The target is D-ribose pyranase from Actinobacillus pleuropneumoniae serotype 7.

Target sequence: MKKTAVLNAQLSGVIASLGHTDGLTICDAGLPIPSEQQCVDLALTKGIPSFLSTLEVVLTELFVERILLAEEIKQANPTIEQQLLEMINKLAQTQGRQIEIEYVVHSEFKQRSNQAKAVVRTGECSPYANVILYSGVPF

Starting binder sequence: REELIEQLRFIRRMIVIVERKIREVERHLARDPGNEILWRFLRRLERGRRHLIRWYEEVAAEVAS

A model of the two together, with the target as the first chain:
């Protein structure tokens, strides 16, 4: 698949509107989302879209200064963690800016996600497949 | 309806935010016109703006129907 712009108008607009330090959560199908929070619900069915495919697309349109992960991903979902970190390292190189990586326990992750500007819900069913991306600026 | 009208207000606010960001990037590019990272960022913002306008137009058409 050719790397291109996000085609979903709502998602593309939300990404573009993120201010410096605003958070955007990309989450698995099971993460609790407060009813008042802006949610771009992409979940079609079990596993679709996947967390990693959604993340890959979002990272094409976002300048990222920091990410937040739950500590629990390290043991419960190391394969997704590894691939996520590889994507983040690649983004840091292509955007020309280091990306800070922070881990917190899942209970704190959920609290921080409630403060994010928006949440992108995927169909991902594996555990702890969630990340908060904090928007930066290239200047 | 009222829900659609609120959605139009929300989209319009996002457009204003994006247009402000575009102006900021353009100011930085005036001082650093060879900065390809800034040019790429500007193109992403312009694409996002076009998508927001399309979204706005779709909702506005729904209000009118």
């Amino acid at each position: 698949m050719k790397k291109t712009a996000v085609l979903n108008a709502q998602l593309s607009g939300v990404i573009a509107s993120l201010g410096h330090t605003d958070g955007l959560t990309i989450c698995d199908a099971g993460l609790p989302i407060p009813s008042e929070q802006q949610c771009v619900d992409l979940a079609l069915t079990k596993g679709i879209p996947s967390f990693l495919s959604t993340l890959e697309v979002v990272l094409t349109e976002l300048f990222v200064e920091r990410i937040l992960l739950a500590e629990e991903i390290k043991q419960a979902n190391p394969t997704i963690e590894q691939q996520l970190l590889e994507m983040i390292n690649k983004l840091a190189q292509t955007q020309g800016r280091q990306i800070e990586i922070e881990y917190v326990v899942h209970s704190e992750f959920k609290q921080r996600s409630n403060q994010a500007k928006a949440v992108v819900r995927t169909g991902e069913c594996s555990p702890y497949a969630n990340v908060i991306l904090y928007s930066g600026v290239p200047f | 309806r009222e829900e659609l009208i609120e959605q139009l207000r929300f989209i319009r606010r996002m457009i204003v935010i994006v247009e402000r960001k575009i102006r900021e990037v353009e100011r930085h590019l005036a001082r650093d016109p060879g900065n390809e990272i800034l040019w790429r960022f500007l193109r992403r913002l312009e694409r996002g703006r076009r998508h927001l306008i399309r979204w706005y137009e779709e909702v506005a058409a729904e209000v009118a129907s």

All structures and binding outcomes here are computational predictions, not measurements.

Q: What does H51->D, in the binder's second helix, do?

A: This variant is predicted to bind more weakly, so the starting design remains the incumbent. H51 rests against target A9 and S12 and hydrogen-bonds to S12. Aspartate cannot be placed with confidence, so the cause is uncertain, though a short, charged side chain may suit this uncharged patch poorly.

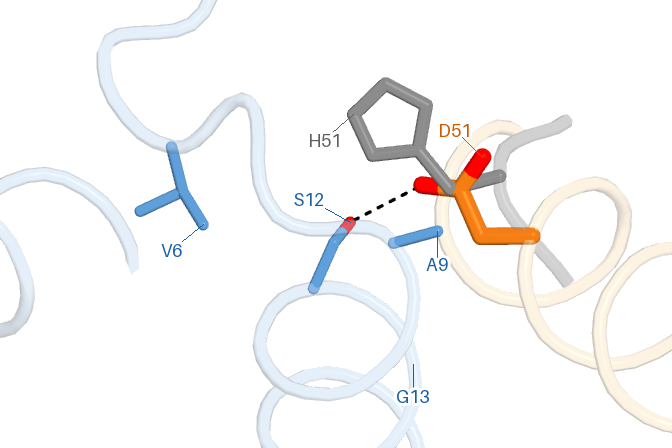
H51->D, with the old side chain gray, the new one orange, and target V6, A9, S12 and G13 blue. Throughout, dashed lines are the polar contacts of just the one model drawn; a bond that most other predictions lack is treated as absent in the text.

Q: How does V18->T, in the first helix, fare?

A: It is predicted to improve binding and is carried forward. Valine packs against target A16 and S17, whereas threonine only grazes them. A hydroxyl may be more comfortable than a methyl beside serine and water, but the contacts do not explain the gain.

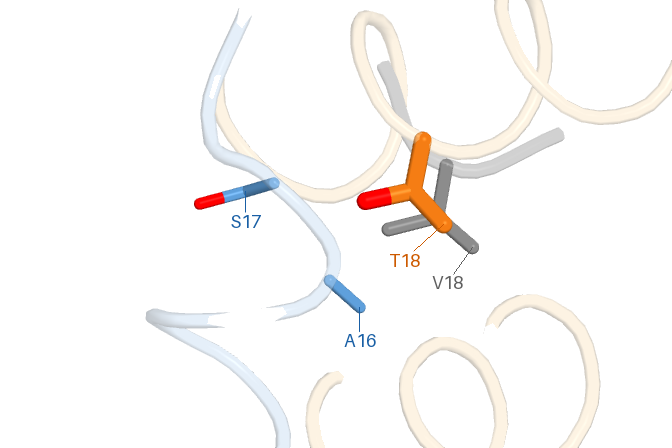
V18->T beside target A16 and S17.

Q: With T18 in place, what comes of H51->N?

A: Predicted binding is about the same, and the incumbent stays. Asparagine keeps the contact with target A9 and the hydrogen bond to S12, although packing against S12 is lost, as is binder R47's contact with target A5. Its neutral amide seems able to stand in for histidine's polar ring.

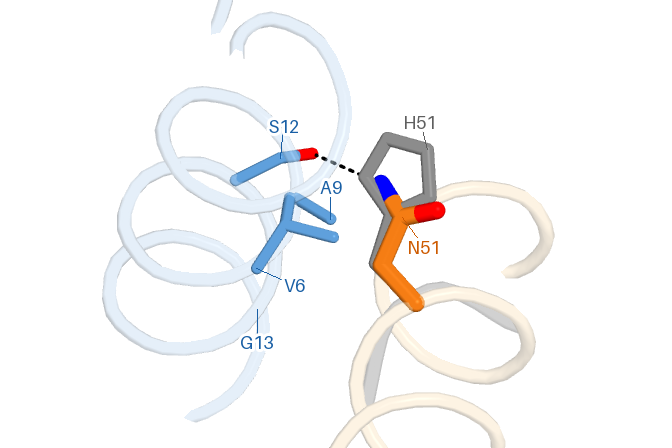
H51->N with target V6, A9, S12 and G13.

Q: What about H51->Y?

A: Tyrosine is expected to reduce affinity and is not kept. It still lies against target A9 and S12 but makes no hydrogen bond to S12, suggesting that a ring alone is insufficient. Elsewhere, binder R44 loses a hydrogen bond to the target's T60 backbone and binder R47 leaves target A5, which may contribute.

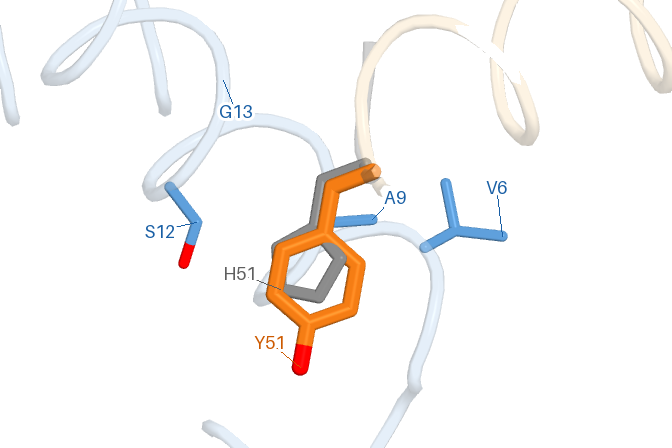
H51->Y near target V6, A9, S12 and G13.

Q: What follows from L52->T in the second helix?

A: The substitution is predicted to impair binding, so L52 stays. Leucine covers target G13, which the shorter threonine hardly reaches. Glycine has no side chain, so the binder probably has to supply the bulk here. Other contacts shift too: binder M14 gains one with target G13, for example, while binder L45 loses its hold on target A16.

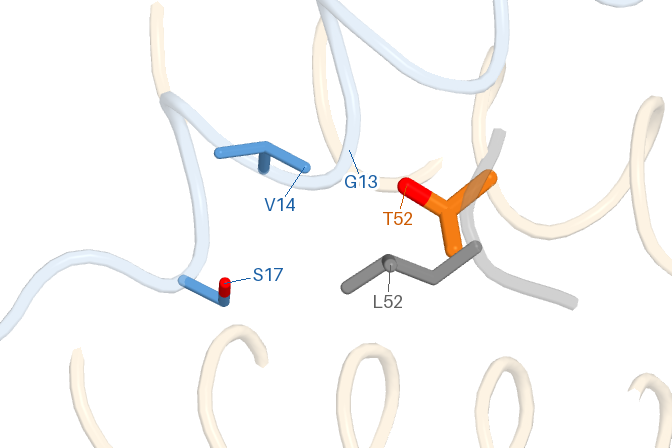
L52->T with target G13, V14 and S17.

Q: How does the charge reversal E24->R, in the first helix, turn out?

A: Expected affinity is essentially unchanged, and E24 is retained. Both side chains lie against target F139. Their shared stretch of methylene groups may matter more to that aromatic ring than the charge at the tip.

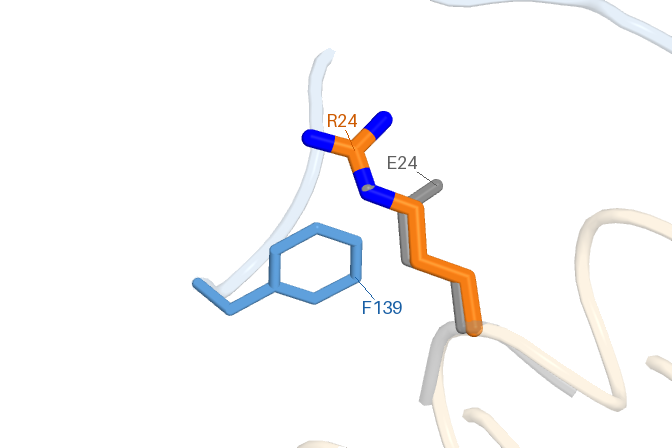
E24->R beside target F139.

Q: What is the effect of R44->L in the second helix?

A: The variant is predicted to bind about as tightly as the incumbent and is set aside. Leucine preserves packing against target E61 but cannot make arginine's hydrogen bond to the T60 backbone. Binder R40 takes up that bond, which may offset the loss.

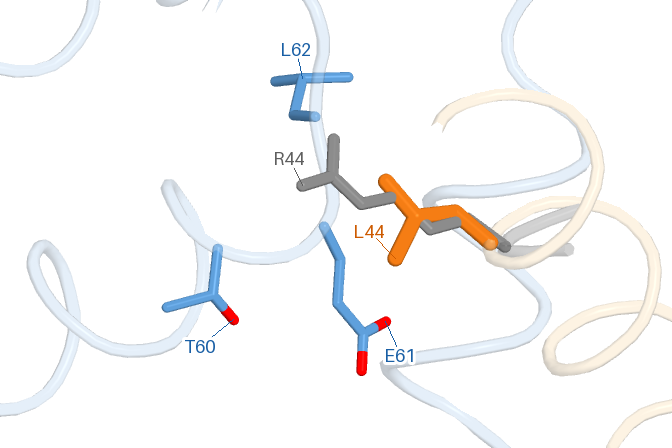
R44->L with target T60, E61 and L62.

Q: What happens with F10->R in the first helix?

A: This variant is predicted to bind more tightly and becomes the incumbent. Phenylalanine simply leans on target Q38, while arginine both leans on it and hydrogen-bonds to it. A flexible side chain may fit beside this glutamine more easily than a rigid aromatic ring.

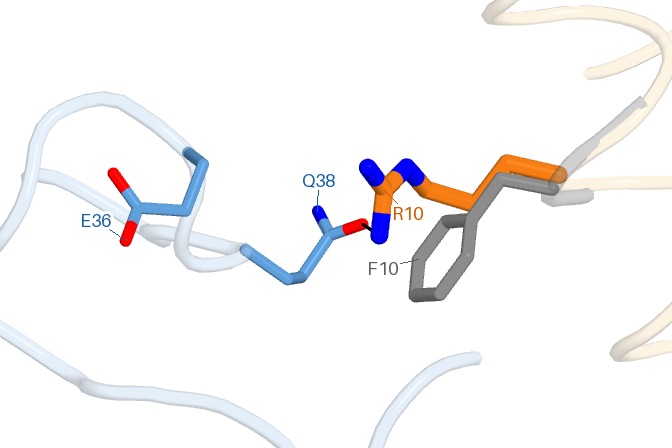
F10->R near target E36 and Q38.

Q: In the binder carrying R10 and T18, what does R44->H do?

A: It has little effect on predicted binding, so R44 remains. Like leucine, histidine keeps contact with target E61 while binder R40 takes over the hydrogen bond to target T60. Several other contacts rearrange, but position 44 appears tolerant of quite different chemistry.

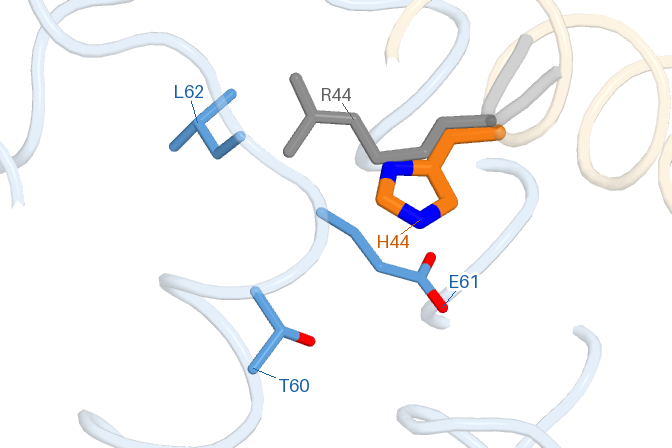
R44->H beside target T60, E61 and L62.

Q: How does R10->L compare with the incumbent?

A: The two are expected to have similar affinity, and R10 stays. Leucine touches target Q38 without hydrogen-bonding to it. The earlier gain may therefore owe more to replacing phenylalanine than to adding that bond.

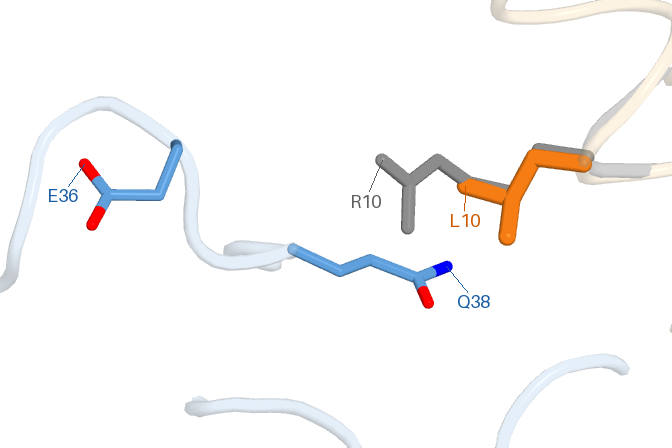
R10->L with target E36 and Q38.

Q: What results from I37->A in the second helix?

A: Predicted binding hardly moves, and the substitution is dropped. Isoleucine only brushes target F63, Q95, G96 and P138, and alanine makes no lasting contact. Such a peripheral side chain probably contributes little to begin with.

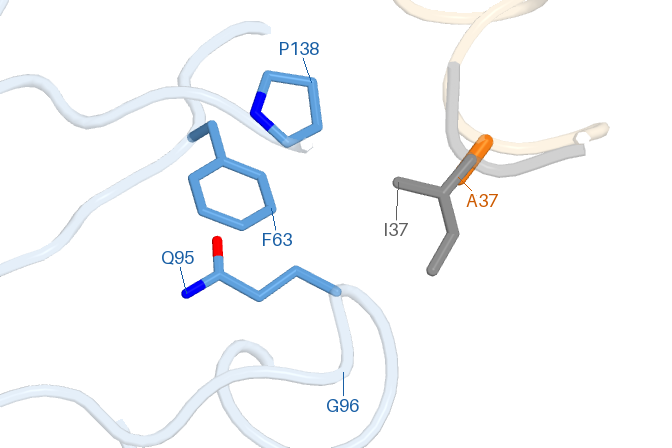
I37->A near target F63, Q95, G96 and P138.

Q: What does F41->Y, also in the second helix, change?

A: It is expected to enhance affinity slightly and joins R10 and T18 in the incumbent. Either ring sits against target F63 and P138, both good nonpolar partners for an aromatic side chain. No hydrogen bond appears for the added hydroxyl, so the small gain has no clear explanation in the contacts.

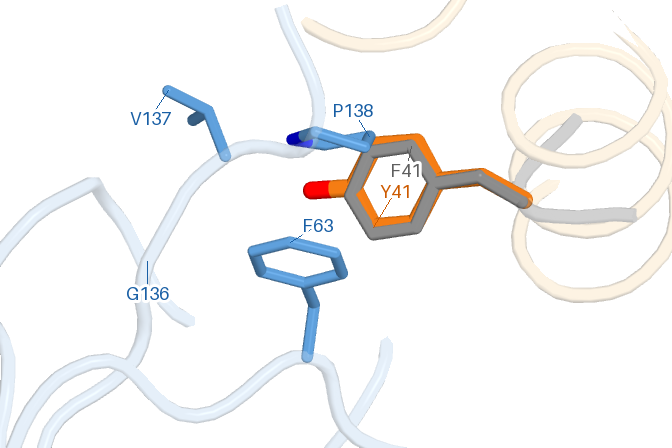
F41->Y with target F63, G136, V137 and P138.

Q: How does E24->M fare on this background?

A: No appreciable change in binding is predicted, and E24 is kept. Methionine meets target F139 as glutamate does, again suggesting that charge matters little here. Binder R47 gains contact with target A5 and hydrogen bonds to S12 and the V6 backbone, without evident net benefit.

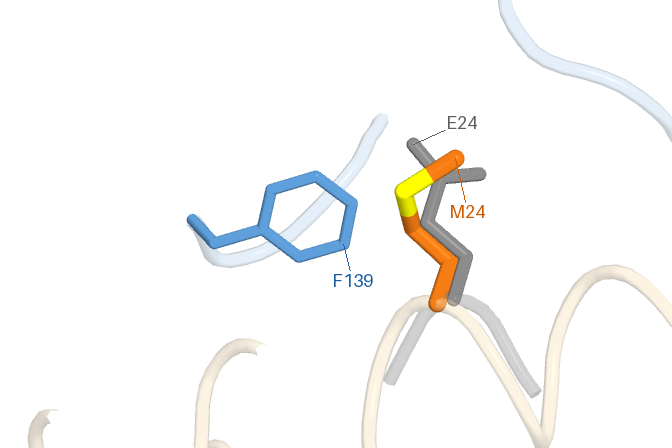
E24->M beside target F139.

Q: What does H51->Y do now that the binder carries R10 and Y41?

A: It is again predicted to impair binding and is discarded. Packing against target A9 and S12 survives, but the S12 hydrogen bond does not, and a new salt bridge from binder E58 to target K2 fails to compensate. Both tyrosine variants lack the S12 bond, making its loss a plausible cause.

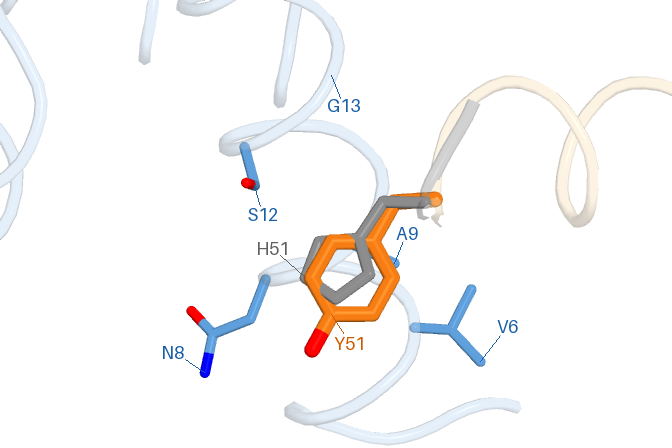
H51->Y with target V6, N8, A9, S12 and G13.

Q: And H51->N on the same background?

A: Expected affinity is level with the incumbent's, so H51 stays. Asparagine reproduces histidine's packing against target A9 and S12 and its hydrogen bond to S12. The contrast with tyrosine supports the idea that a well-placed polar group counts for more than a ring.

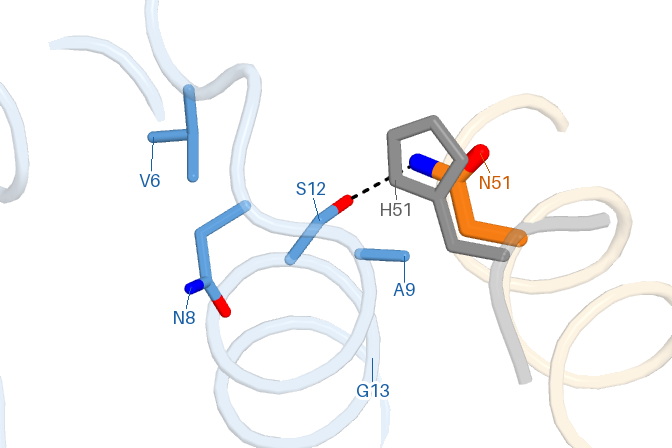
H51->N near target V6, N8, A9, S12 and G13.

Q: What is the outcome of H28->K in the first helix?

A: The variant is predicted to bind more weakly, leaving the incumbent in place. Both residues contact target F139, so the contacts alone do not settle why. Histidine's flat ring may fit the phenyl ring better than a flexible lysine does. Binder R43 also comes close to the like-charged target K3, although binder R10 and T18 gain hydrogen bonds to the target backbone.

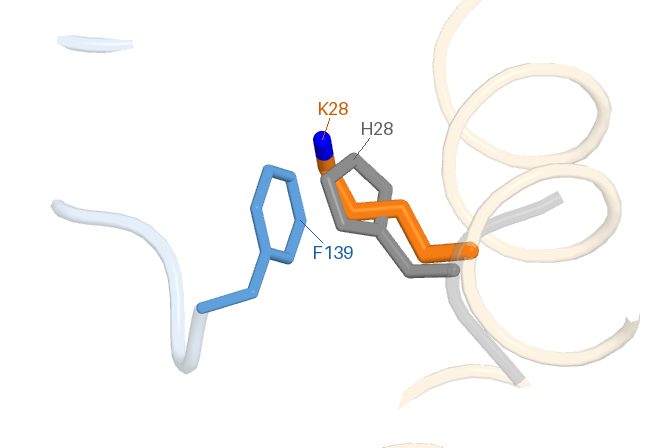
H28->K beside target F139.

The best design combines V18->T, F10->R and F41->Y. It is predicted to bind far more tightly than the starting binder, and its interface is modelled with moderate confidence.

Final binder sequence: REELIEQLRRIRRMIVITERKIREVERHLARDPGNEILWRYLRRLERGRRHLIRWYEEVAAEVAS

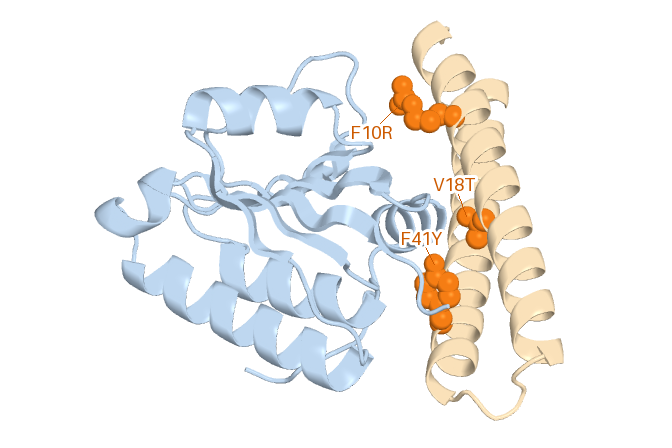
The whole final complex, with the target pale blue, the binder pale orange, and the substituted binder side chains R10, T18 and Y41 as orange spheres.

The predictions favor a binder that covers the target helix running from A9 to S17 with mostly nonpolar side chains. Binder M14, I17, L45, L52 and W55 do this, and the threonine variant suggests that position 52 needs enough bulk to reach target G13. Binder position 51 does best with histidine or asparagine, which can hydrogen-bond to target S12. Binder K21 bonds to the target backbone at A16 and L18, and binder R47 forms a salt bridge with target E61, though neither position is varied here.

Around the target's C-terminus, the predictions favor rings: binder Y41, narrowly ahead of phenylalanine, against target F63 and P138, and binder H28 against target F139, with binder L38 packing alongside. Elsewhere on the binder, threonine is preferred to valine at 18, and arginine or leucine to phenylalanine at 10, while positions 24, 37 and 44 tolerate the replacements tried. The choices to avoid are aspartate or tyrosine at 51, threonine at 52 and lysine at 28, each of which is predicted to weaken binding.